Engineer: The target is an AraC family transcriptional regulator from Bacillota, or possibly one domain of it.

Target sequence: MIDKKTLKNIQKLVGNITAENLKYVDYYISDDFGLFIPTVGFCEYAITAQHTHPTYSFVLLFSPEDNFTPVSIEILDSHYLMTAMAPYICHEEKETDSFTRYIAILISAETYEKLYKSYKDKNPEKYFWKQFLVSEDIMLYIKKFMSEYENKQPGFKDVLKNLASLITHQIIRSILGIDSLKDFYIEEFEIEKVIAYMHQNFGKKLTIANLALVANMSESHFIRTFKQETKLAPIEYLINLRINKAKKLLRSKSKTVTEIALQCGFNSSSHFSSCFTKQLDCTPSEYQNMFQNS

Starting minibinder: GVEEIIERLRKLLKEHPEFFEAAERALRDVEEDGGLPILKIRSYHFKINGDTITAILARDEDGSLIVSLVSLKTRKHFLFRFPAKRS

Folding the sequences together gives this model.
């Protein structure tokens, strides 16, 4: 039976979860970091409940046919696909014809953001969802964390803290592309690759030549194909993307309209204001004022 | 609509029928539930031809639909983004 202190610590990481829910979840926790793995059989918390976490969530999936138990998870010899979700994003898993094994890594926002500052001077970009590749080394650290938690030798709390830091740094490096892992796109989906590139680089100067190079196409072929697939010319798509990103920055009120225009990749605030007004039927300043005392 | 997205995915995943099947099943389930709300994520795990294909559907703040498909056996994956009608 789980004690009240342990349950409270789990709830700080997971959010609204009950002791009954935890019957079907293996957990390995420290104060600001936790690993959560559905046990063999049904895990009702994962299947039917809509839930949010007050933490950054990172999910690593593996095939049920290739695994036995969380403690005996085989290390793949290449890399894993991991999915990140920002705090408080609502998610759910639908009941299907297959039960998938996964490891959920939940990291307090305070700890994740603190370690992230080793790489950037600002908090992570608010993203609701992101996928990336991590090296197989992460499973080694995860297995060591689980073993340390189970054994509870003297000093284990400090060891768990250090292992959590190692895992968190590897996740951050993978998200930022520092560990040299490649993105995996199928070559025949060149327009989708360009769209992903636009979403990752919207604040930078992007030319048709650059985008066509990403697509591995001539400029004329790229423009035609992009419009066929998206119903928009590449520049129209980019402007719409930039305007949508600007809406988020205007709501925060931390920057002037001019600063936001430049951050979103517009050459001038006047061009930004014209495009914004055309799309939204109000000026950027009017939009920003809608959230001043709301 | 969903049918338009399914038809685009049929073309894009022509050479990968397992991935198309997973995407279609996930999209139709979302449609039956009345759509996927803004800032919601929904995951599906389908057993197809001896593999598990995970489909993750997410609706971004701008209304764009994100479709992520991954084979747990081969680690091959696809990521698609479908803008909202006016974006």
């Amino acid at each position: 039976m789980i004690d009240k202190k342990t349950l409270k610590n789990i709830q700080k990481l997971v959010g609204n979860i009950t002791a009954e829910n935890l019957k079907y979840v293996d957990y390995y926790i420290s104060d600001d970091f936790g690993l959560f793995i559905p046990t063999v059989g049904f895990c009702e918390y994962a299947i039917t409940a809509q839930h949010t976490h007050p933490t950054y969530s990172f999910v690593l999936l593996f095939s049920p046919e290739d695994n036995f138990t969380p403690v005996s998870i085989e290390i793949l010899d290449s890399h894993y696909l991991m999915t990140a979700m920002a705090p408080y994003i609502c998610h759910e898993e639908k009941e299907t014809d297959s039960f998938t094994r996964y490891i959920a890594i939940l990291i307090s926002a305070e700890t994740y953001e603190k370690l992230y500052k080793s790489y950037k001077d600002k908090n992570p970009e608010k993203y609701f969802w992101k996928q990336f590749l991590v090296s197989e080394d992460i499973m080694l650290y995860i297995k060591k964390f689980m073993s340390e938690y189970e054994n509870k030798q003297p000093g284990f709390k400090d060891v768990l803290k250090n292992l959590a830091s190692l895992i968190t740094h590897q996740i951050i490096r993978s998200i930022l592309g520092i560990d040299s892992l490649k993105d995996f796109y199928i070559e025949e989906f060149e327009i989708e690759k360009v769209i992903a590139y636009m979403h990752q680089n919207f604040g930078k100067k992007l030319t048709i030549a650059n985008l066509a190079l990403v697509a591995n196409m001539s400029e004329s072929h790229f423009i035609r194909t992009f419009k066929q697939e998206t119903k928009l010319a590449p520049i129209e798509y980019l402007i719409n993307l930039r305007i949508n990103k600007a809406k988020k920055l205007l709501r925060s009120k931390s920057k002037t309209v001019t600063e936001i225009a430049l951050q979103c990749g517009f050459n001038s605030s006047s061009h930004f204001s014209s495009c914004f007004t055309k799309q939204l039927d109000c000026t950027p300043s009017e939009y920003q004022n809608m959230f001043q005392n709301s | 609509g969903v049918e338009e997205i399914i038809e685009r995915l049929r073309k894009l995943l022509k050479e990968h029928p397992e991935f198309f099947e997973a995407a279609e099943r996930a999209l139709r389930d979302v449609e039956e539930d009345g759509g996927l709300p803004i800032l919601k994520i929904r995951s599906y795990h389908f057993k197809i031809n001896g593999d598990t294909i995970t489909a993750i559907l997410a609706r971004d703040e701008d209304g764009s639909l994100i479709v992520s498909l991954v084979s747990l056996k081969t680690r091959k994956h696809f990521l698609f983004r479908f803008p909202a009608k006016r974006s």

How does this design sit on the target?

Analyst: It has no placement that can be trusted. Nothing here is measured: all structures and effects on binding are computed. Each step edits the best design so far and is compared with it.

Engineer: What does I41M do, in the binder's first strand?

Analyst: It gives a predicted loss. Methionine is more flexible than isoleucine and less suited to strands, but neither version docks reliably, so contacts cannot explain the result.

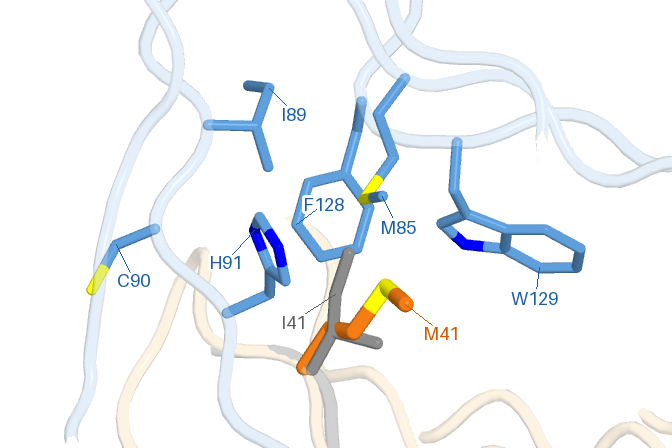
I41M near target Met85, His91 and Trp129, with the old side chain gray, the new one orange and target residues blue. Throughout, dashed lines are the polar contacts of just the one model drawn; the text counts only contacts that most of the models share.

Engineer: And F46Y+T54Y, in the first and second strands?

Analyst: The pair comes out behind in the prediction. One edit adds a hydroxyl and the other a bulky ring, and the binder's position stays uncertain.

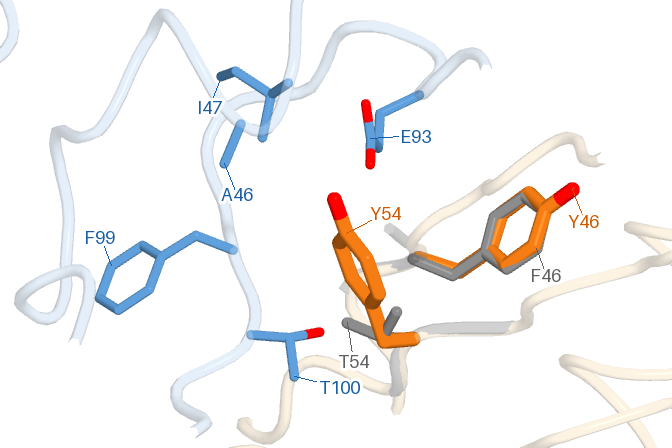
F46Y+T54Y with target Glu93, Phe99 and Thr100.

Engineer: What about I41M+L72W, which includes a loop position?

Analyst: That is a poorer predicted binder. Tryptophan offers more surface than leucine, yet no dependable interface appears.

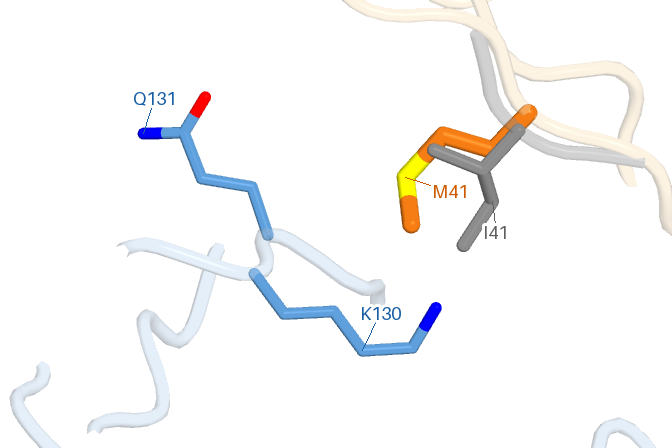
I41M with target Lys130 and Gln131.

Engineer: How does D33Y+Y44R fare?

Analyst: It is expected to reduce affinity. The second helix loses an acid and the first strand gains a positive charge, with the docking still unresolved. The starting design remains the best so far.

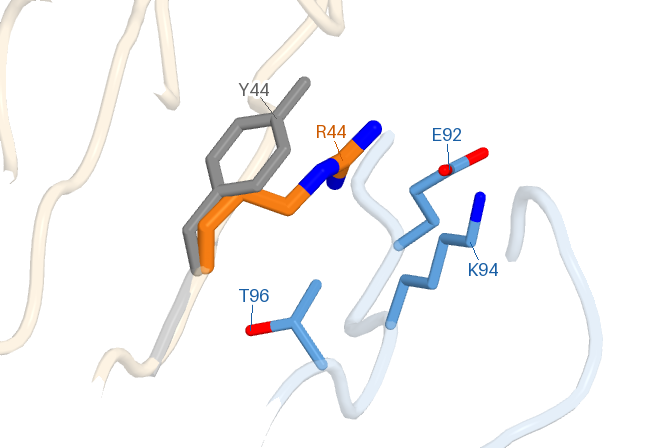
Y44R with target Glu92, Lys94 and Thr96.

Engineer: What happens with S43T+F80R, in the first and fourth strands?

Analyst: This is a predicted gain, and both edits are kept. The binder now has a well-defined position. Its Thr43 forms backbone hydrogen bonds with target Glu92 and Lys94 and rests against Glu93. Its Arg80 lies on target Phe189 and makes a salt bridge with Glu192. Threonine's preference for strands and arginine's complementary charge could both help, though their shares are unknown.

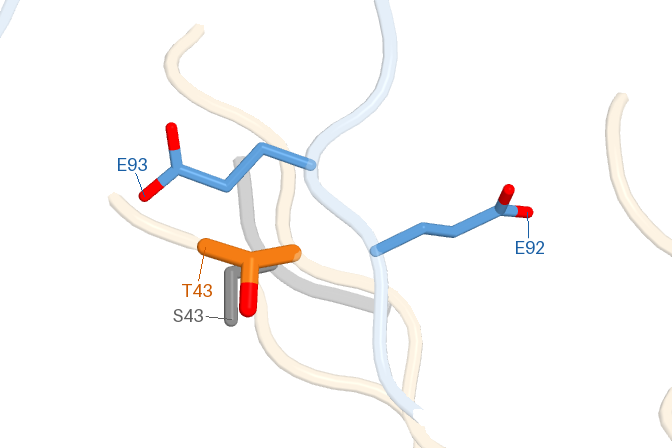
S43T with target Glu92 and Glu93.

Engineer: And I41V+L79K, in those same strands?

Analyst: The modelled interaction gets weaker, and the docking becomes uncertain. Binder Ile41 had nestled among target Met85, Ile89, His91, Phe128 and Trp129, while binder Leu79 also touched Trp129. Trimming one side chain and charging the other may disturb this largely hydrophobic patch.

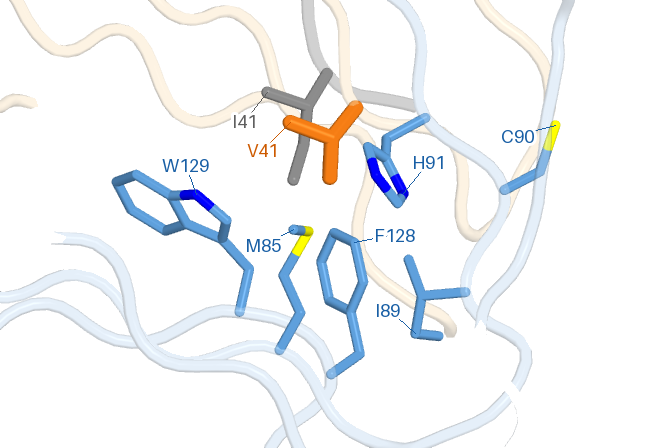
I41V with target Met85, His91 and Trp129.

Engineer: What about I41V+K47E, both in the first strand?

Analyst: It is a large predicted loss, again without a reliable placement. Besides shrinking position 41, it reverses the charge of binder Lys47, which had a backbone hydrogen bond to target Asp97. The pair cannot show whether either edit is harmful alone.

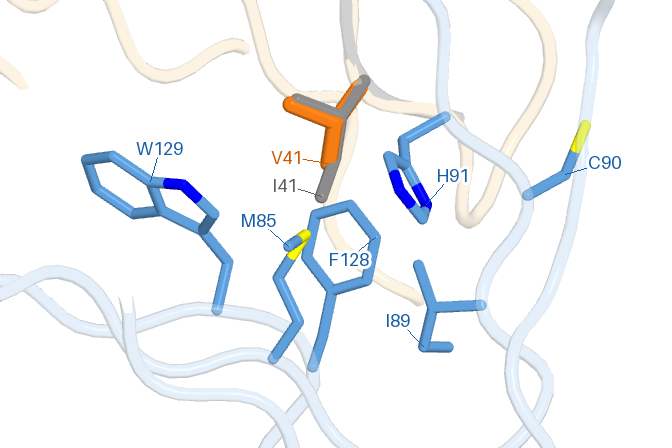
I41V with target Ile89, Phe128 and Trp129.

Engineer: What does T54V do by itself?

Analyst: It comes out ahead in the prediction and is carried forward. Binder Thr54 lay against target Leu61, and valine keeps that contact while also reaching target Thr100. Swapping a hydroxyl for a methyl preserves the branched shape and probably suits the nonpolar neighbor.

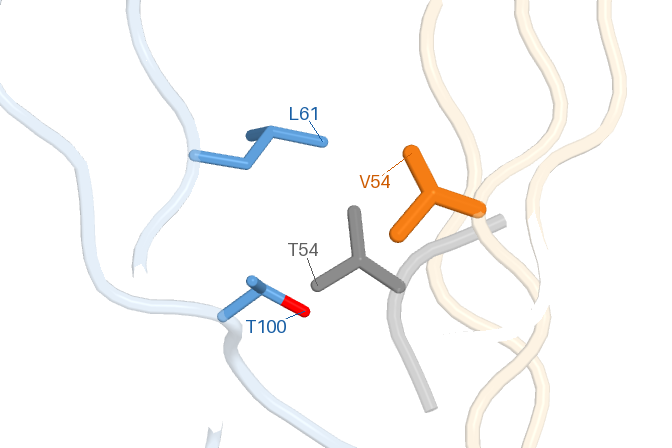
T54V with target Leu61 and Thr100.

Engineer: And E15S+Y44I, in a loop and the first strand?

Analyst: That is a much poorer predicted binder, with no settled position. Binder Glu15 had no lasting target contact, whereas Tyr44 lay across target Lys94 and Thr96. Losing that broad ring is the likelier cause, though it is not isolated.

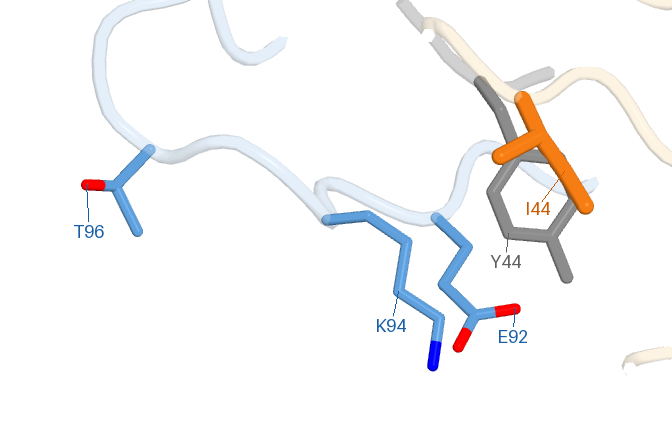
Y44I with target Glu92, Lys94 and Thr96.

Engineer: What follows from R80G?

Analyst: It is expected to reduce affinity sharply. In the best design so far, binder Arg80 touches target Glu188 and forms its salt bridge there. With glycine, the reliable docking disappears. The missing charge may matter, as may a floppier strand.

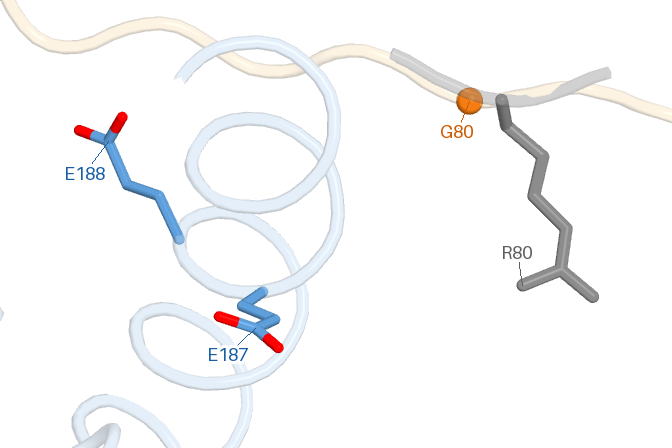
R80G with target Glu187 and Glu188.

Engineer: How about L79I+R81I, on either side of that arginine?

Analyst: The prediction puts it behind. Binder Leu79 touched target Trp129 and Phe189; isoleucine keeps Trp129 but trades Phe189 for Tyr185 and Ile186. Binder Arg81 had no steady partner, and its replacement only grazes target Ile186 and Phe189. These contacts do not clearly explain the loss.

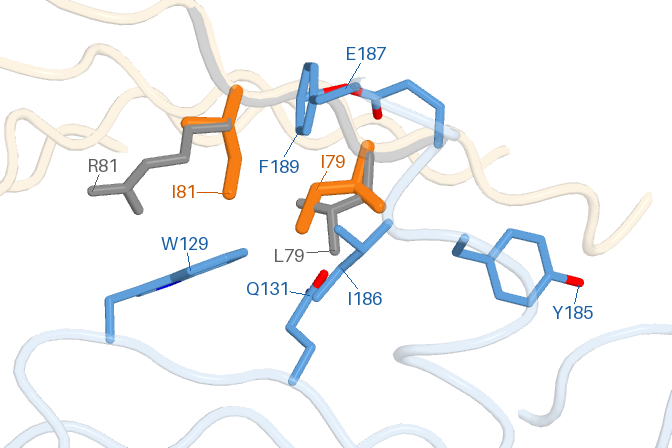
L79I+R81I with target Trp129, Tyr185, Ile186 and Phe189.

Engineer: And D29E+F78L, in the second helix and fourth strand?

Analyst: The modelled interaction gets much weaker, and the placement turns doubtful. Binder Asp29 had a salt bridge with target Lys94, and binder Phe78 rested on target Phe189. Lengthening the acid could upset the first contact, while removing the ring could loosen the second.

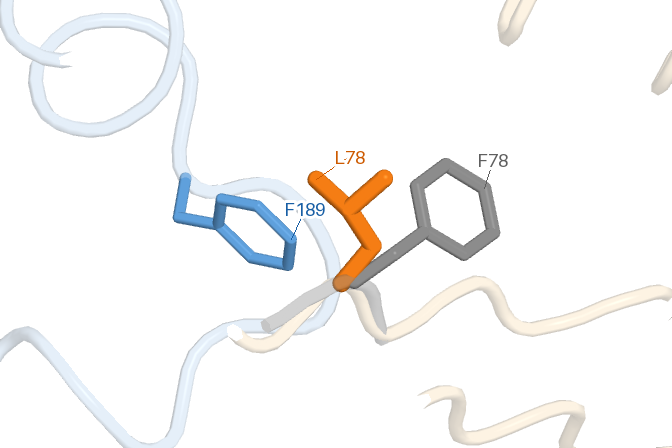
F78L with target Phe189.

Engineer: What does R25K+I41N bring, in the second helix and first strand?

Analyst: A predicted loss. Binder Lys25 lacks the arginine's salt bridge to target Asp97. Binder Asn41 keeps the backbone bonds to target Cys90 and Glu92 and touches His91 and Trp129, but gives up Met85, Ile89 and Phe128. A polar amide probably fits that patch poorly. Binder Leu39 gains a backbone bond to target Cys90, while binder Asp33 and Ala58 lose target Lys94 and Phe128, respectively.

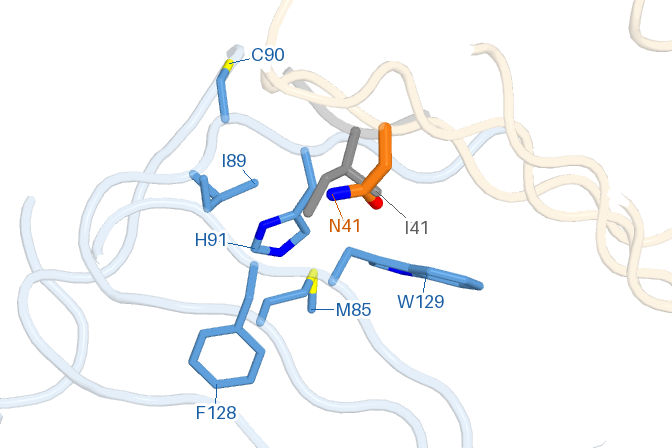
I41N with target Met85, Cys90, His91 and Trp129.

Engineer: And K40H+T74R, in the first strand and a loop?

Analyst: This is a better predicted binder, so both edits stay. Binder Lys40 hydrogen-bonded to target Gln50, whereas histidine leans on target Cys90. Binder position 74 only brushes target Glu74 before and after, and binder His77 gains contact with target Gln131. Improved packing is plausible, but neither edit can be singled out.

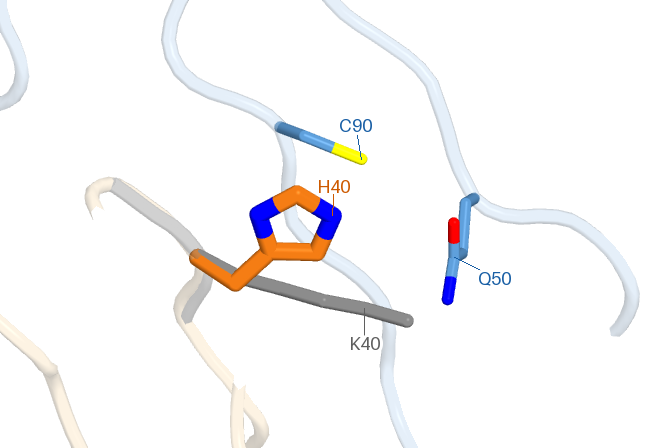
K40H with target Gln50 and Cys90.

Engineer: What does K47E do alone?

Analyst: The predicted interaction is essentially unchanged, and lysine stays. Glutamate retains the backbone bond to target Asp97, lies against Asp97 and Ser98, and hydrogen-bonds to Ser98. The added contacts bring no net benefit, and charge reversal here seems insufficient to explain the I41V+K47E result, although the background now differs.

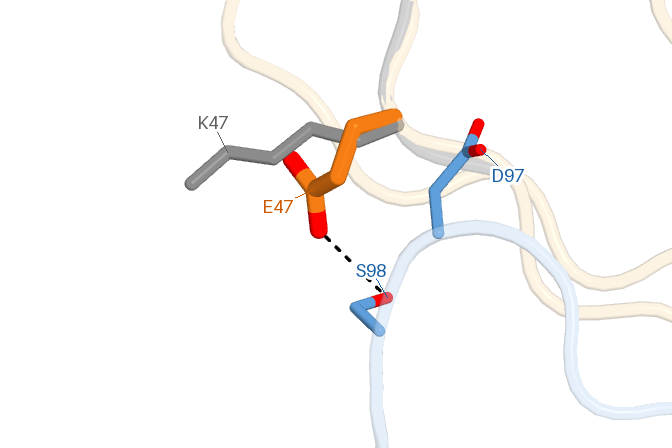
K47E with target Asp97 and Ser98.

Engineer: How about I38P+I41V, in the first strand and the loop before it?

Analyst: It is expected to enhance affinity, and both edits are adopted. Binder position 38 has no steady target contact with either residue. Binder Val41 loses target Ile89 and Phe128 but keeps Met85, His91, Trp129 and the backbone bonds to Cys90 and Glu92. Binder Leu39 adds a backbone bond to target Cys90. Proline may stiffen the approach to the strand. Since I41V also appeared in losing pairs, its value may depend on the accompanying residues.

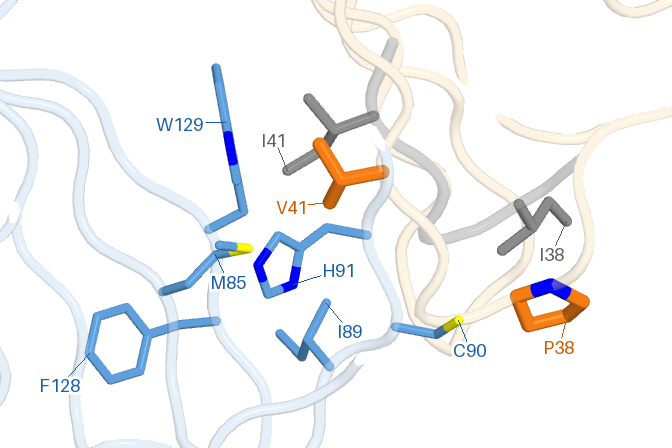
I38P+I41V with target Met85, Cys90, His91 and Trp129.

Engineer: And H45N+I56Y, in the first and second strands?

Analyst: The modelled interaction gets stronger, and both are kept. Binder Asn45 preserves histidine's hydrogen bonds to target Glu93 and Thr100 and its backbone bonds with Thr96 and Asp97, losing only the packing on Thr100. Binder Tyr56 meets target Trp129 as isoleucine did, while binder Leu79 shifts from Trp129 to Gln131. An aromatic partner may suit the tryptophan better, but the edits are not separated.

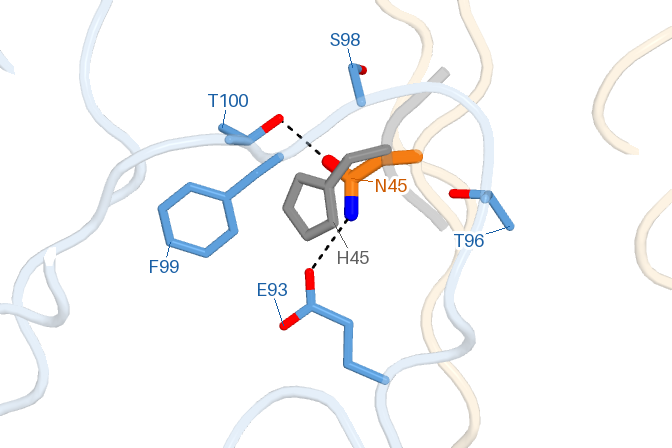
H45N with target Glu93, Thr96 and Thr100.

Engineer: Which design is best overall?

Analyst: That last one, carrying I38P+K40H+I41V+S43T+H45N+T54V+I56Y+T74R+F80R. It is a far better predicted binder than the start, with a confidently modelled interface.

Final sequence: GVEEIIERLRKLLKEHPEFFEAAERALRDVEEDGGLPPLHVRTYNFKINGDTIVAYLARDEDGSLIVSLVSLKRRKHFLRRFPAKRS

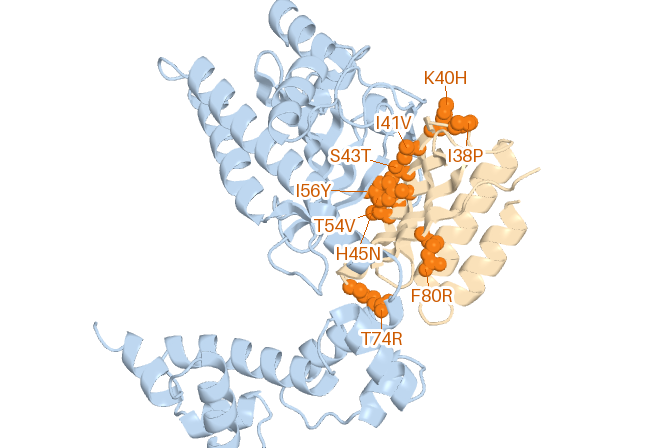
The whole final complex, with the target pale blue, the binder pale orange and side chains that differ from the start as orange spheres.

Engineer: What does this target want from a binder?

Analyst: The predictions favor a strand, binder positions 39 to 47, whose backbone pairs along target Cys90 to Asp97. The preferred side chains are branched and nonpolar at 41, facing target Met85, His91 and Trp129; threonine at 43; aromatic at 44, over target Lys94 and Thr96; and hydrogen-bonding at 45, toward target Glu93 and Thr100.

Alongside, they favor hydrophobic cover, with binder Val54 on target Leu61 and binder Tyr56, Ala58 and Ile66 around target Trp129. Binder Ser68 and His77 hydrogen-bond to target Gln131, and binder His16 and Phe19 cover target Phe189. Complementary charges complete the interface: binder Arg25 with target Asp97, binder Asp29 and Asp33 with target Lys94, binder Arg42 with target Glu92, and binder Arg75 and Lys76 with target Asp77 and Glu74, respectively.

The clearest thing to avoid is glycine at binder position 80, even though Arg80 shows no steady contact in the final model. The predictions also disfavor polar or charged residues at 41 and 79, removing the rings at 44 and 78, and altering Arg25 or Asp29, but those cautions rest on paired edits and are less certain.